Engineer: The target is a response regulator from Chelativorans: MNQVLVVADSPILRIVVARTLERIYLKPIPVRPDVAVTTLASRRPSTVIFDAATDDEFLDPLLAELSRLRRGSQEVLPRVLMIEEPDQEDLKPGFAGLVDARIAKPITPDTLQPVIERLIGR

The starting design is a 64-residue minibinder: RRSRRRSRRARRMLRDMLRQAREGLREIRRYSRAGGGSPRTIAFYLEALADFIREQLREWRRLA

Modelled complex:
């Protein structure tokens, strides 16, 4: 599976991340936060990249669903990458073990690509 | 009646597009100031902004 769900309210961030993924032959599924959980359920991506700046109204259900899916997975899938502001506060304690990798804004293809490659075992 | 609703939707979409384009440009400027903005990186972000605007204009034309 090479599908990567990309969750961000910023359309620029969605495009930058999607183009980086295409560069390394992955299939981005860029979405606004309000459809993230539904898309996660229907597309079953092996990797999720999300913007930690997402409103809690949409972020909390997404993190809860990711936690549920990973508990049922022997390989701990989906893999989870968090995009954060500099000095981003930690996620709520129930989600602390959910994030496999973190990357601080600003995102460039050169900073994002190696993080993604390591995350997915390339 | 339909024409009026389509015109209001199209106007709102243009305002929203302009707002998002301004925000995107500020984001690119912020990256440039932070010292992470090589010419190649800035060109990449500008192309991403151009793609966003292009897609929005395609949708706007369907409403107008």
């Amino acid at each position: 599976m090479n599908q990567v769900l990309v969750v961000a309210d910023s359309p620029i961030l969605r495009i930058v991340v999607a183009r980086t993924l295409e560069r390394i032959y992955l299939k981005p599924i860029p979405v606004r936060p309000d459809v993230a959980v539904t898309t996660l359920a229907s597309r079953r991506p092996s990797t999720v990249i999300f913007d930690a700046a997402t409103d809690d109204e949409f972020l909390d259900p997404l993190l809860a669903e990711l936690s549920r899916l990973r508990r049922g997975s022997q390989e701990v899938l989906p893999r989870v990458l968090m995009i954060e502001e500099p000095d981003q506060e930690d996620l709520k304690p129930g989600f602390a073990g959910l994030v496999d990798a973190r990357i601080a804004k600003p995102i460039t293809p050169d900073t994002l690509q190696p993080v993604i490659e390591r995350l997915i075992g390339r | 009646r339909r024409s009026r609703r389509r015109s209001r939707r199209a106007r709102r979409m243009l305002r929203d597009m302009l707002r998002q384009a301004r925000e995107g440009l500020r984001e690119i400027r912020r990256y440039s100031r932070a010292g992470g903005g090589s010419p190649r990186t800035i060109a990449f972000y500008l192309e991403a902004l151009a793609d966003f605007i292009r897609e929005q204009l395609r949708e706007w034309r369907r409403l107008a």

How does it sit?

Analyst: Every structure and outcome here is a prediction, with no measured affinity behind it. On the binder's second helix, Phe44, Tyr45, Ala48, Leu49 and Phe52 cover a hydrophobic patch formed by the target's helical Pro11, Ile12, Ile15 and Val16. Tyr45 also hydrogen-bonds to the backbone of target Ile107, and binder Asp51 pairs with target Arg19. The first helix adds contacts through Gln20, Arg30 and Tyr31.

Engineer: The first step is Q20I, E27K and A48G. Binder Gln20 rests on target Pro11, Glu27 grazes target Ser10 and Ile12, and Ala48 meets target Ile15. What would you expect for binding strength?

Analyst: Probably weaker binding. No reliable pose emerges. Glycine may loosen the helix, but this step cannot separate the three mutations.

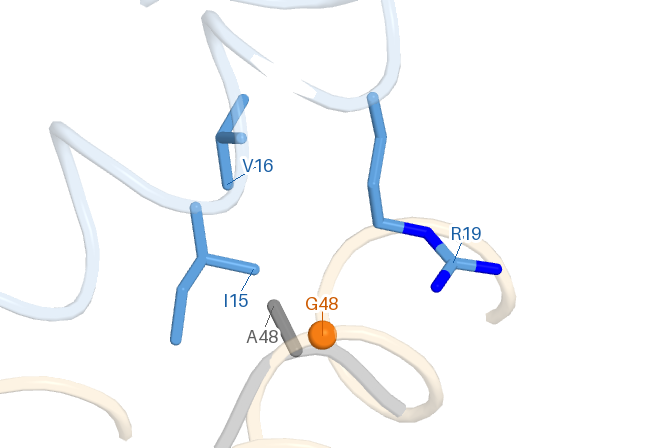
A48G near target Ile15, Val16 and Arg19, with the old side chain gray, the new orange and target residues blue. These views use one predicted model apiece and draw its polar contacts as dashes; the text counts only contacts that most of the models share.

Engineer: Next come Q20R and Y45M. Binder Gln20 touches target Pro11, while Tyr45 lies against target Val16 and makes that backbone hydrogen bond. Is association disrupted?

Analyst: Yes, it is predicted to suffer, and the binder's placement becomes uncertain. Methionine lacks tyrosine's hydroxyl, so losing the hydrogen bond may contribute.

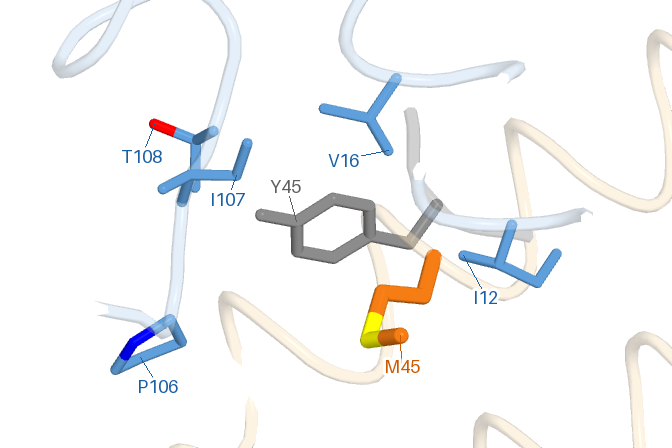
Y45M near target Ile12, Val16 and Ile107.

Engineer: S3R changes a binder loop serine with no lasting target contact. Which way does binding move?

Analyst: In the prediction it stays about flat. Arginine finds no steady partner either, which probably explains why. The starting design stays.

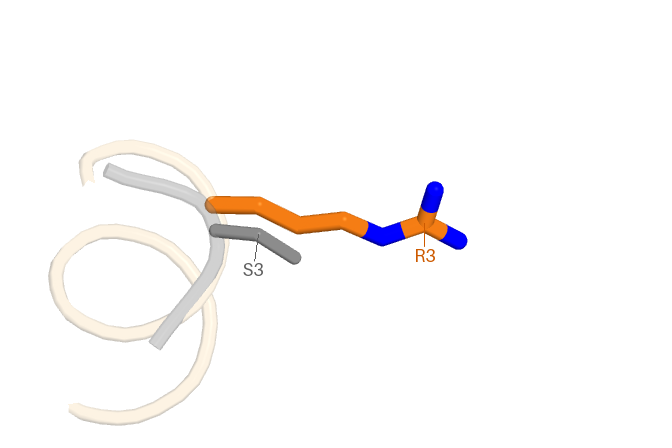
S3R, with the old binder laid onto the new pose and no target residue near enough to draw.

Engineer: What should Q20R do alone, replacing the glutamine on target Pro11?

Analyst: Probably little to binding, and it is not kept. The arginine sits near target Arg32, a like charge, apparently at little cost. That points to Y45M as the likelier problem in the earlier pair.

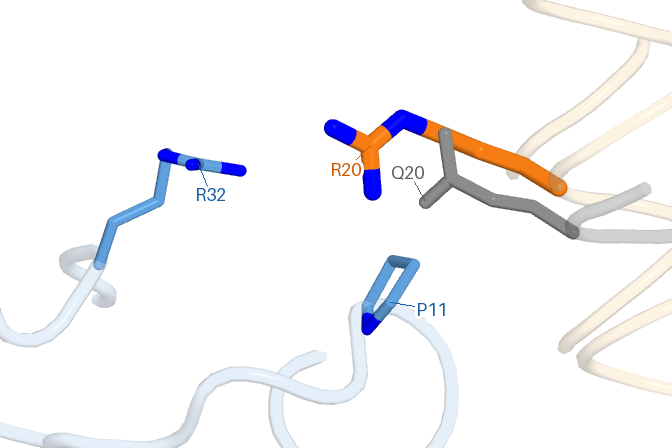
Q20R near target Pro11 and Arg32.

Engineer: Do E27R, R30N and E47D disrupt association? Binder Glu27 brushes target Ser10 and Ile12, Arg30 forms a salt bridge with target Glu85, and Glu47 just reaches target Arg19.

Analyst: Yes, computed binding is weaker, with no dependable pose. The charge reversal or the removal of the salt bridge could be responsible, but neither is isolated.

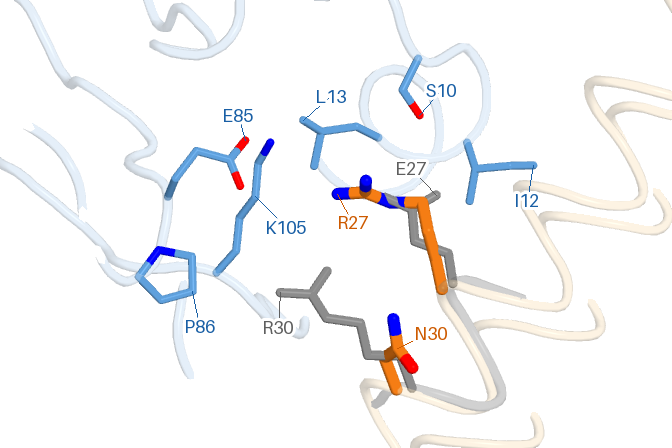
E27R and R30N near target Ser10, Ile12, Glu85 and Lys105.

Engineer: Where does binding go with Q20I alone, again changing the contact with target Pro11?

Analyst: Downward, by prediction, and no clear pose remains. Since glutamine and arginine both serve, this position may prefer a flexible polar side chain to a branched hydrophobic one.

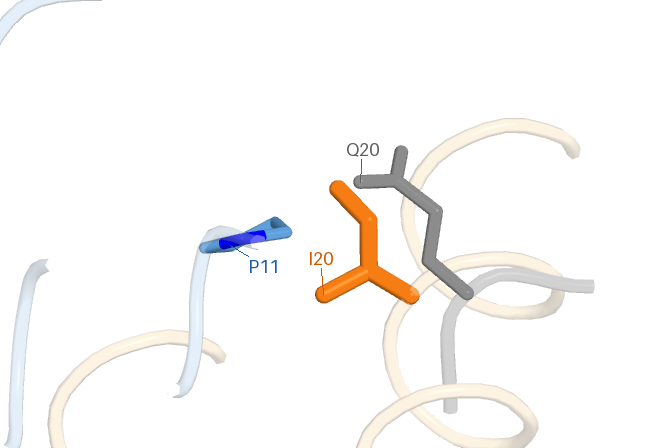
Q20I beside target Pro11.

Engineer: D51E lengthens the second-helix acid that pairs with target Arg19. What do you expect?

Analyst: Probably stronger binding, making this the best design so far. Glu51 keeps the salt bridge and also leans on target Ile15, plausibly thanks to its extra methylene. Elsewhere, binder Ile28 now meets target Ile12, and binder Arg30 approaches the similarly charged target Lys105.

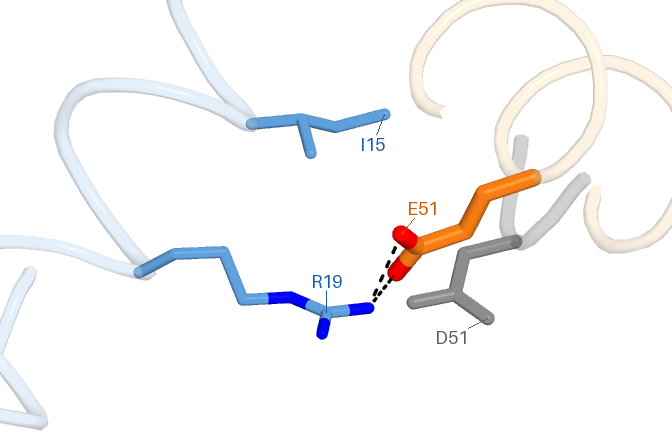
D51E near target Ile15 and Arg19.

Engineer: With D51E carried forward, do I28Y, R30N and A48Y disrupt association? The old residues contact target Ile12, Glu85 and Ile15, respectively.

Analyst: Yes, the predicted loss is large, and the binder cannot be placed with confidence. Tyrosines may be too bulky for these spots against the target helix, though the salt bridge goes too.

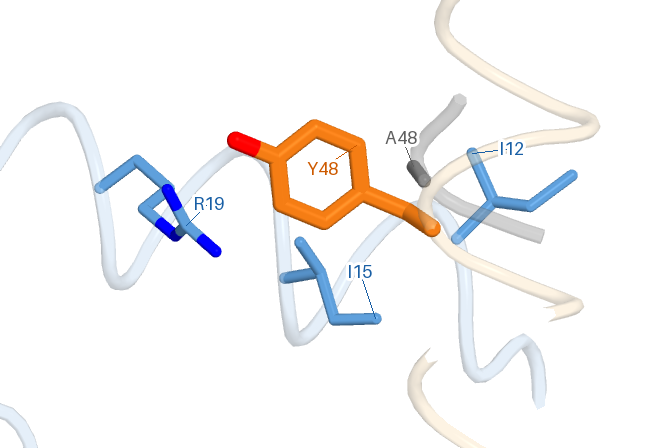
A48Y laid onto the earlier design's pose, near target Ile12, Ile15 and Arg19.

Engineer: Next are I28L and F52D. Binder Ile28 touches target Ile12, and Phe52 covers target Pro11 and Ile15. Which direction does binding take?

Analyst: Steeply downward in the prediction, without a trustworthy pose. Putting a charge against hydrophobic residues is probably costly, although the leucine may contribute.

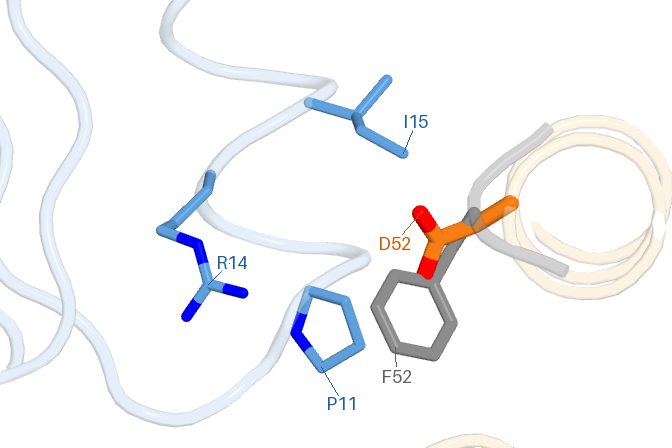
F52D near target Pro11, Arg14 and Ile15.

Engineer: What would I28M, Y31Q and F52P do? Binder Ile28 and Phe52 have those same contacts, and Tyr31 lies across the target's loop at Lys105 and Pro106.

Analyst: Probably weaken binding greatly. No convincing pose emerges. Two aromatic side chains disappear and proline may distort the second helix, so several causes are plausible.

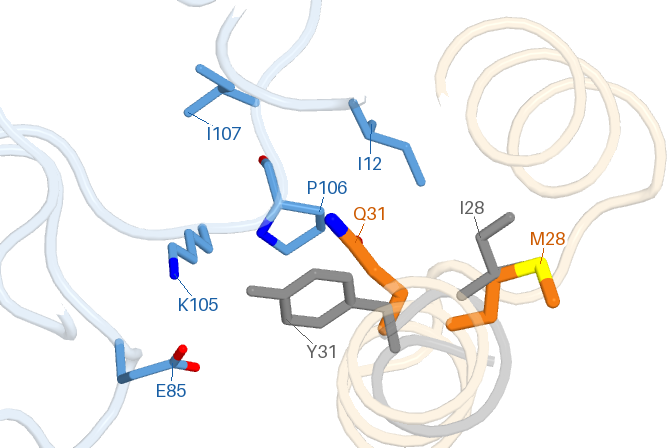
Y31Q and I28M laid onto the earlier design's pose, near target Ile12, Lys105 and Pro106.

Engineer: Do R30Y, Y31N and G37V disturb association? Binder Arg30 pairs with target Glu85, Tyr31 covers target Lys105 and Pro106, and Gly37, in the binder's loop, skims that proline.

Analyst: Yes, modelled binding weakens. Val37 settles against target Pro106, but Asn31 hardly reaches it and Tyr30 has no steady partner. The valine seemingly cannot make up for the lost contacts.

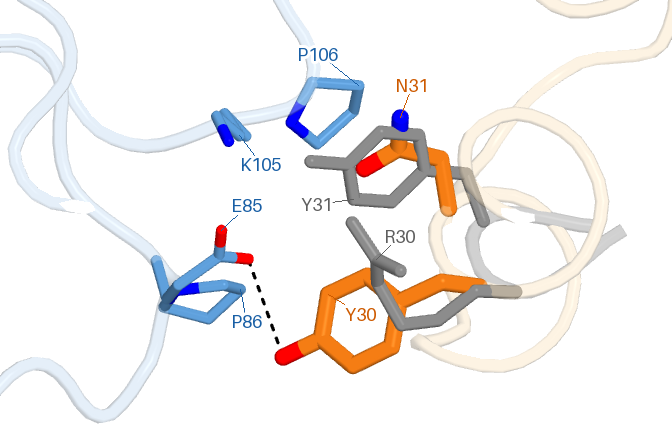
Y31N and R30Y near target Glu85, Lys105 and Pro106.

Engineer: Now Y31P and Y45K. Binder Tyr31 rests on that target loop, while Tyr45 touches target Ile12, Pro106 and Ile107 and retains its hydrogen bond. How does binding move?

Analyst: Far downward, as computed, leaving the pose unresolved. Proline may disturb the first helix, and lysine would bring a charge into largely hydrophobic surroundings.

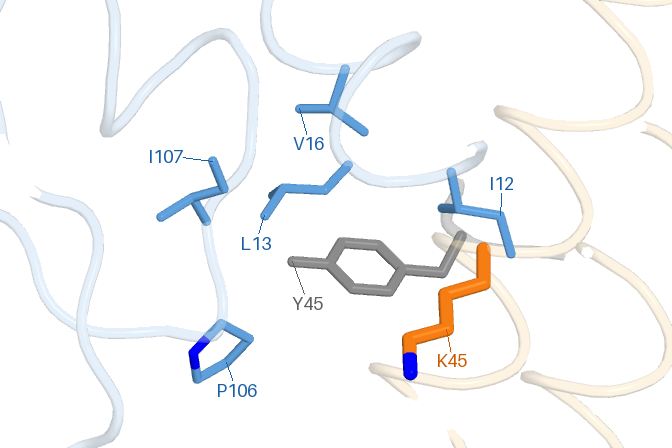
Y45K near target Ile12, Val16, Pro106 and Ile107.

Engineer: What do you expect from R15E, F44I and E47D? Binder Phe44 sits on target Val16 and Pro109; Arg15 and Glu47 currently have no steady target contact.

Analyst: Probably much stronger binding, so all three join the best design so far. Ile44 fits against target Thr108 and Pro109, and Asp47 forms a salt bridge with target Arg19. Binder Glu15 has no lasting contact, and Arg30 loses its bridge to target Glu85. A second acid on Arg19 and the shifted packing may both help, but no mutation earns sole credit; E47D also appeared in an earlier losing combination.

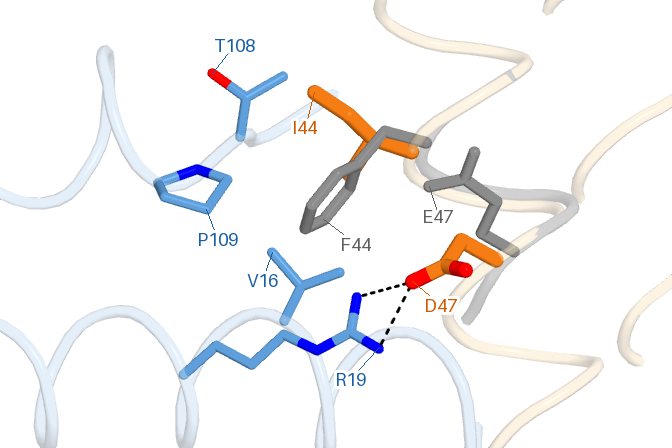
F44I and E47D near target Val16, Arg19, Thr108 and Pro109.

Engineer: Do G24S and R29E, in the binder's first helix, disrupt association? Gly24 grazes target Ile12, and Arg29 has no stable contact.

Analyst: No, association is predicted to improve, and both are kept. Ser24 nestles against target Ile12, while Glu29 stays unengaged. Serine may fill a small gap or steady the helix, though the charge change could also matter.

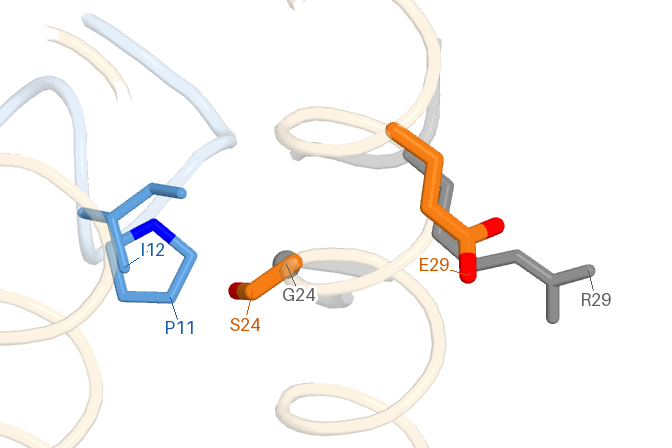
G24S and R29E with target Pro11 and Ile12.

Engineer: Which way does binding go with Y31F and A48D? Binder Tyr31 still covers target Lys105 and Pro106, and Ala48 sits against target Ile12 and Ile15.

Analyst: Sharply downward in the prediction, with no reliable pose. Phenylalanine preserves the ring, so burying aspartate against two isoleucines seems the likelier cause.

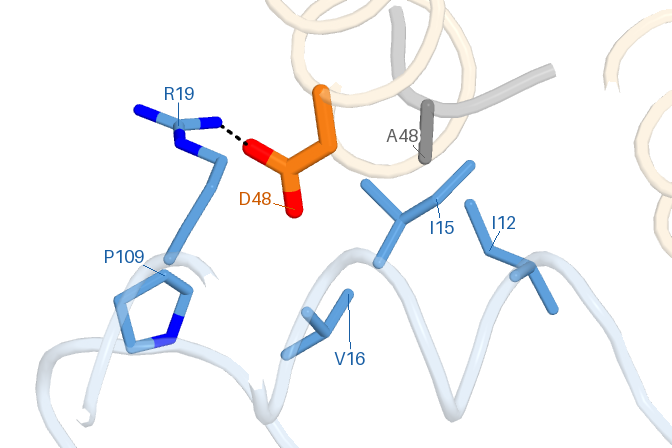
A48D near target Ile12, Ile15 and Val16.

Engineer: What should A34R and A64L do? Neither binder alanine, one in the first helix and one at the chain's end, holds a target contact.

Analyst: Probably nothing much to binding, and they are dropped. Neither replacement engages the target, which is the likely reason.

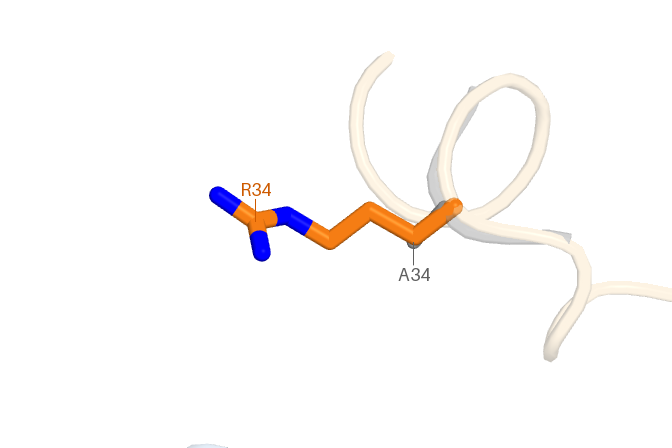
A34R, with no target residue near enough to draw.

Engineer: Which design is best overall?

Analyst: The one carrying R15E, G24S, R29E, F44I, E47D and D51E: RRSRRRSRRARRMLEDMLRQARESLREIERYSRAGGGSPRTIAIYLDALAEFIREQLREWRRLA

It is predicted to bind far better than the start, with a confidently modelled interface.

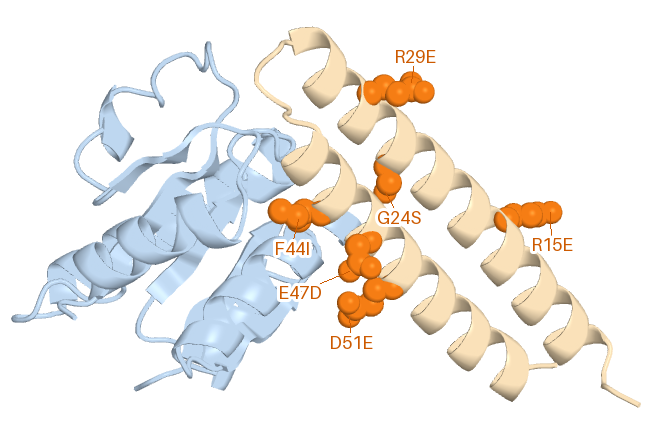
The whole final complex, with the target pale blue, the binder pale orange and side chains that differ from the start as orange spheres.

Engineer: What does this target want from a binder?

Analyst: The predictions favor close, mostly hydrophobic cover of its helix. Binder Ser24, Ile28, Tyr45, Ala48 and Leu49 surround target Ile12, Phe52 covers target Pro11, and Glu27 hydrogen-bonds to target Ser10 alongside. Along the target's stretch from Lys105 to Pro109, they favor packing by binder Tyr31, Thr41 and Ile44, with Tyr45 bonded to the backbone. Target Arg19 is best served here by two binder acids, Asp47 and the longer Glu51. Binder position 20 appears to prefer a flexible polar residue, while the salt bridge to target Glu85 seems dispensable.

The predictions disfavor isoleucine at binder position 20, charges at 45, 48 or 52, bulky rings at 28 or 48, small polar replacements for Tyr31, and prolines within the helices. All but the first of these warnings rest on combined mutations, so they are less certain for any single position.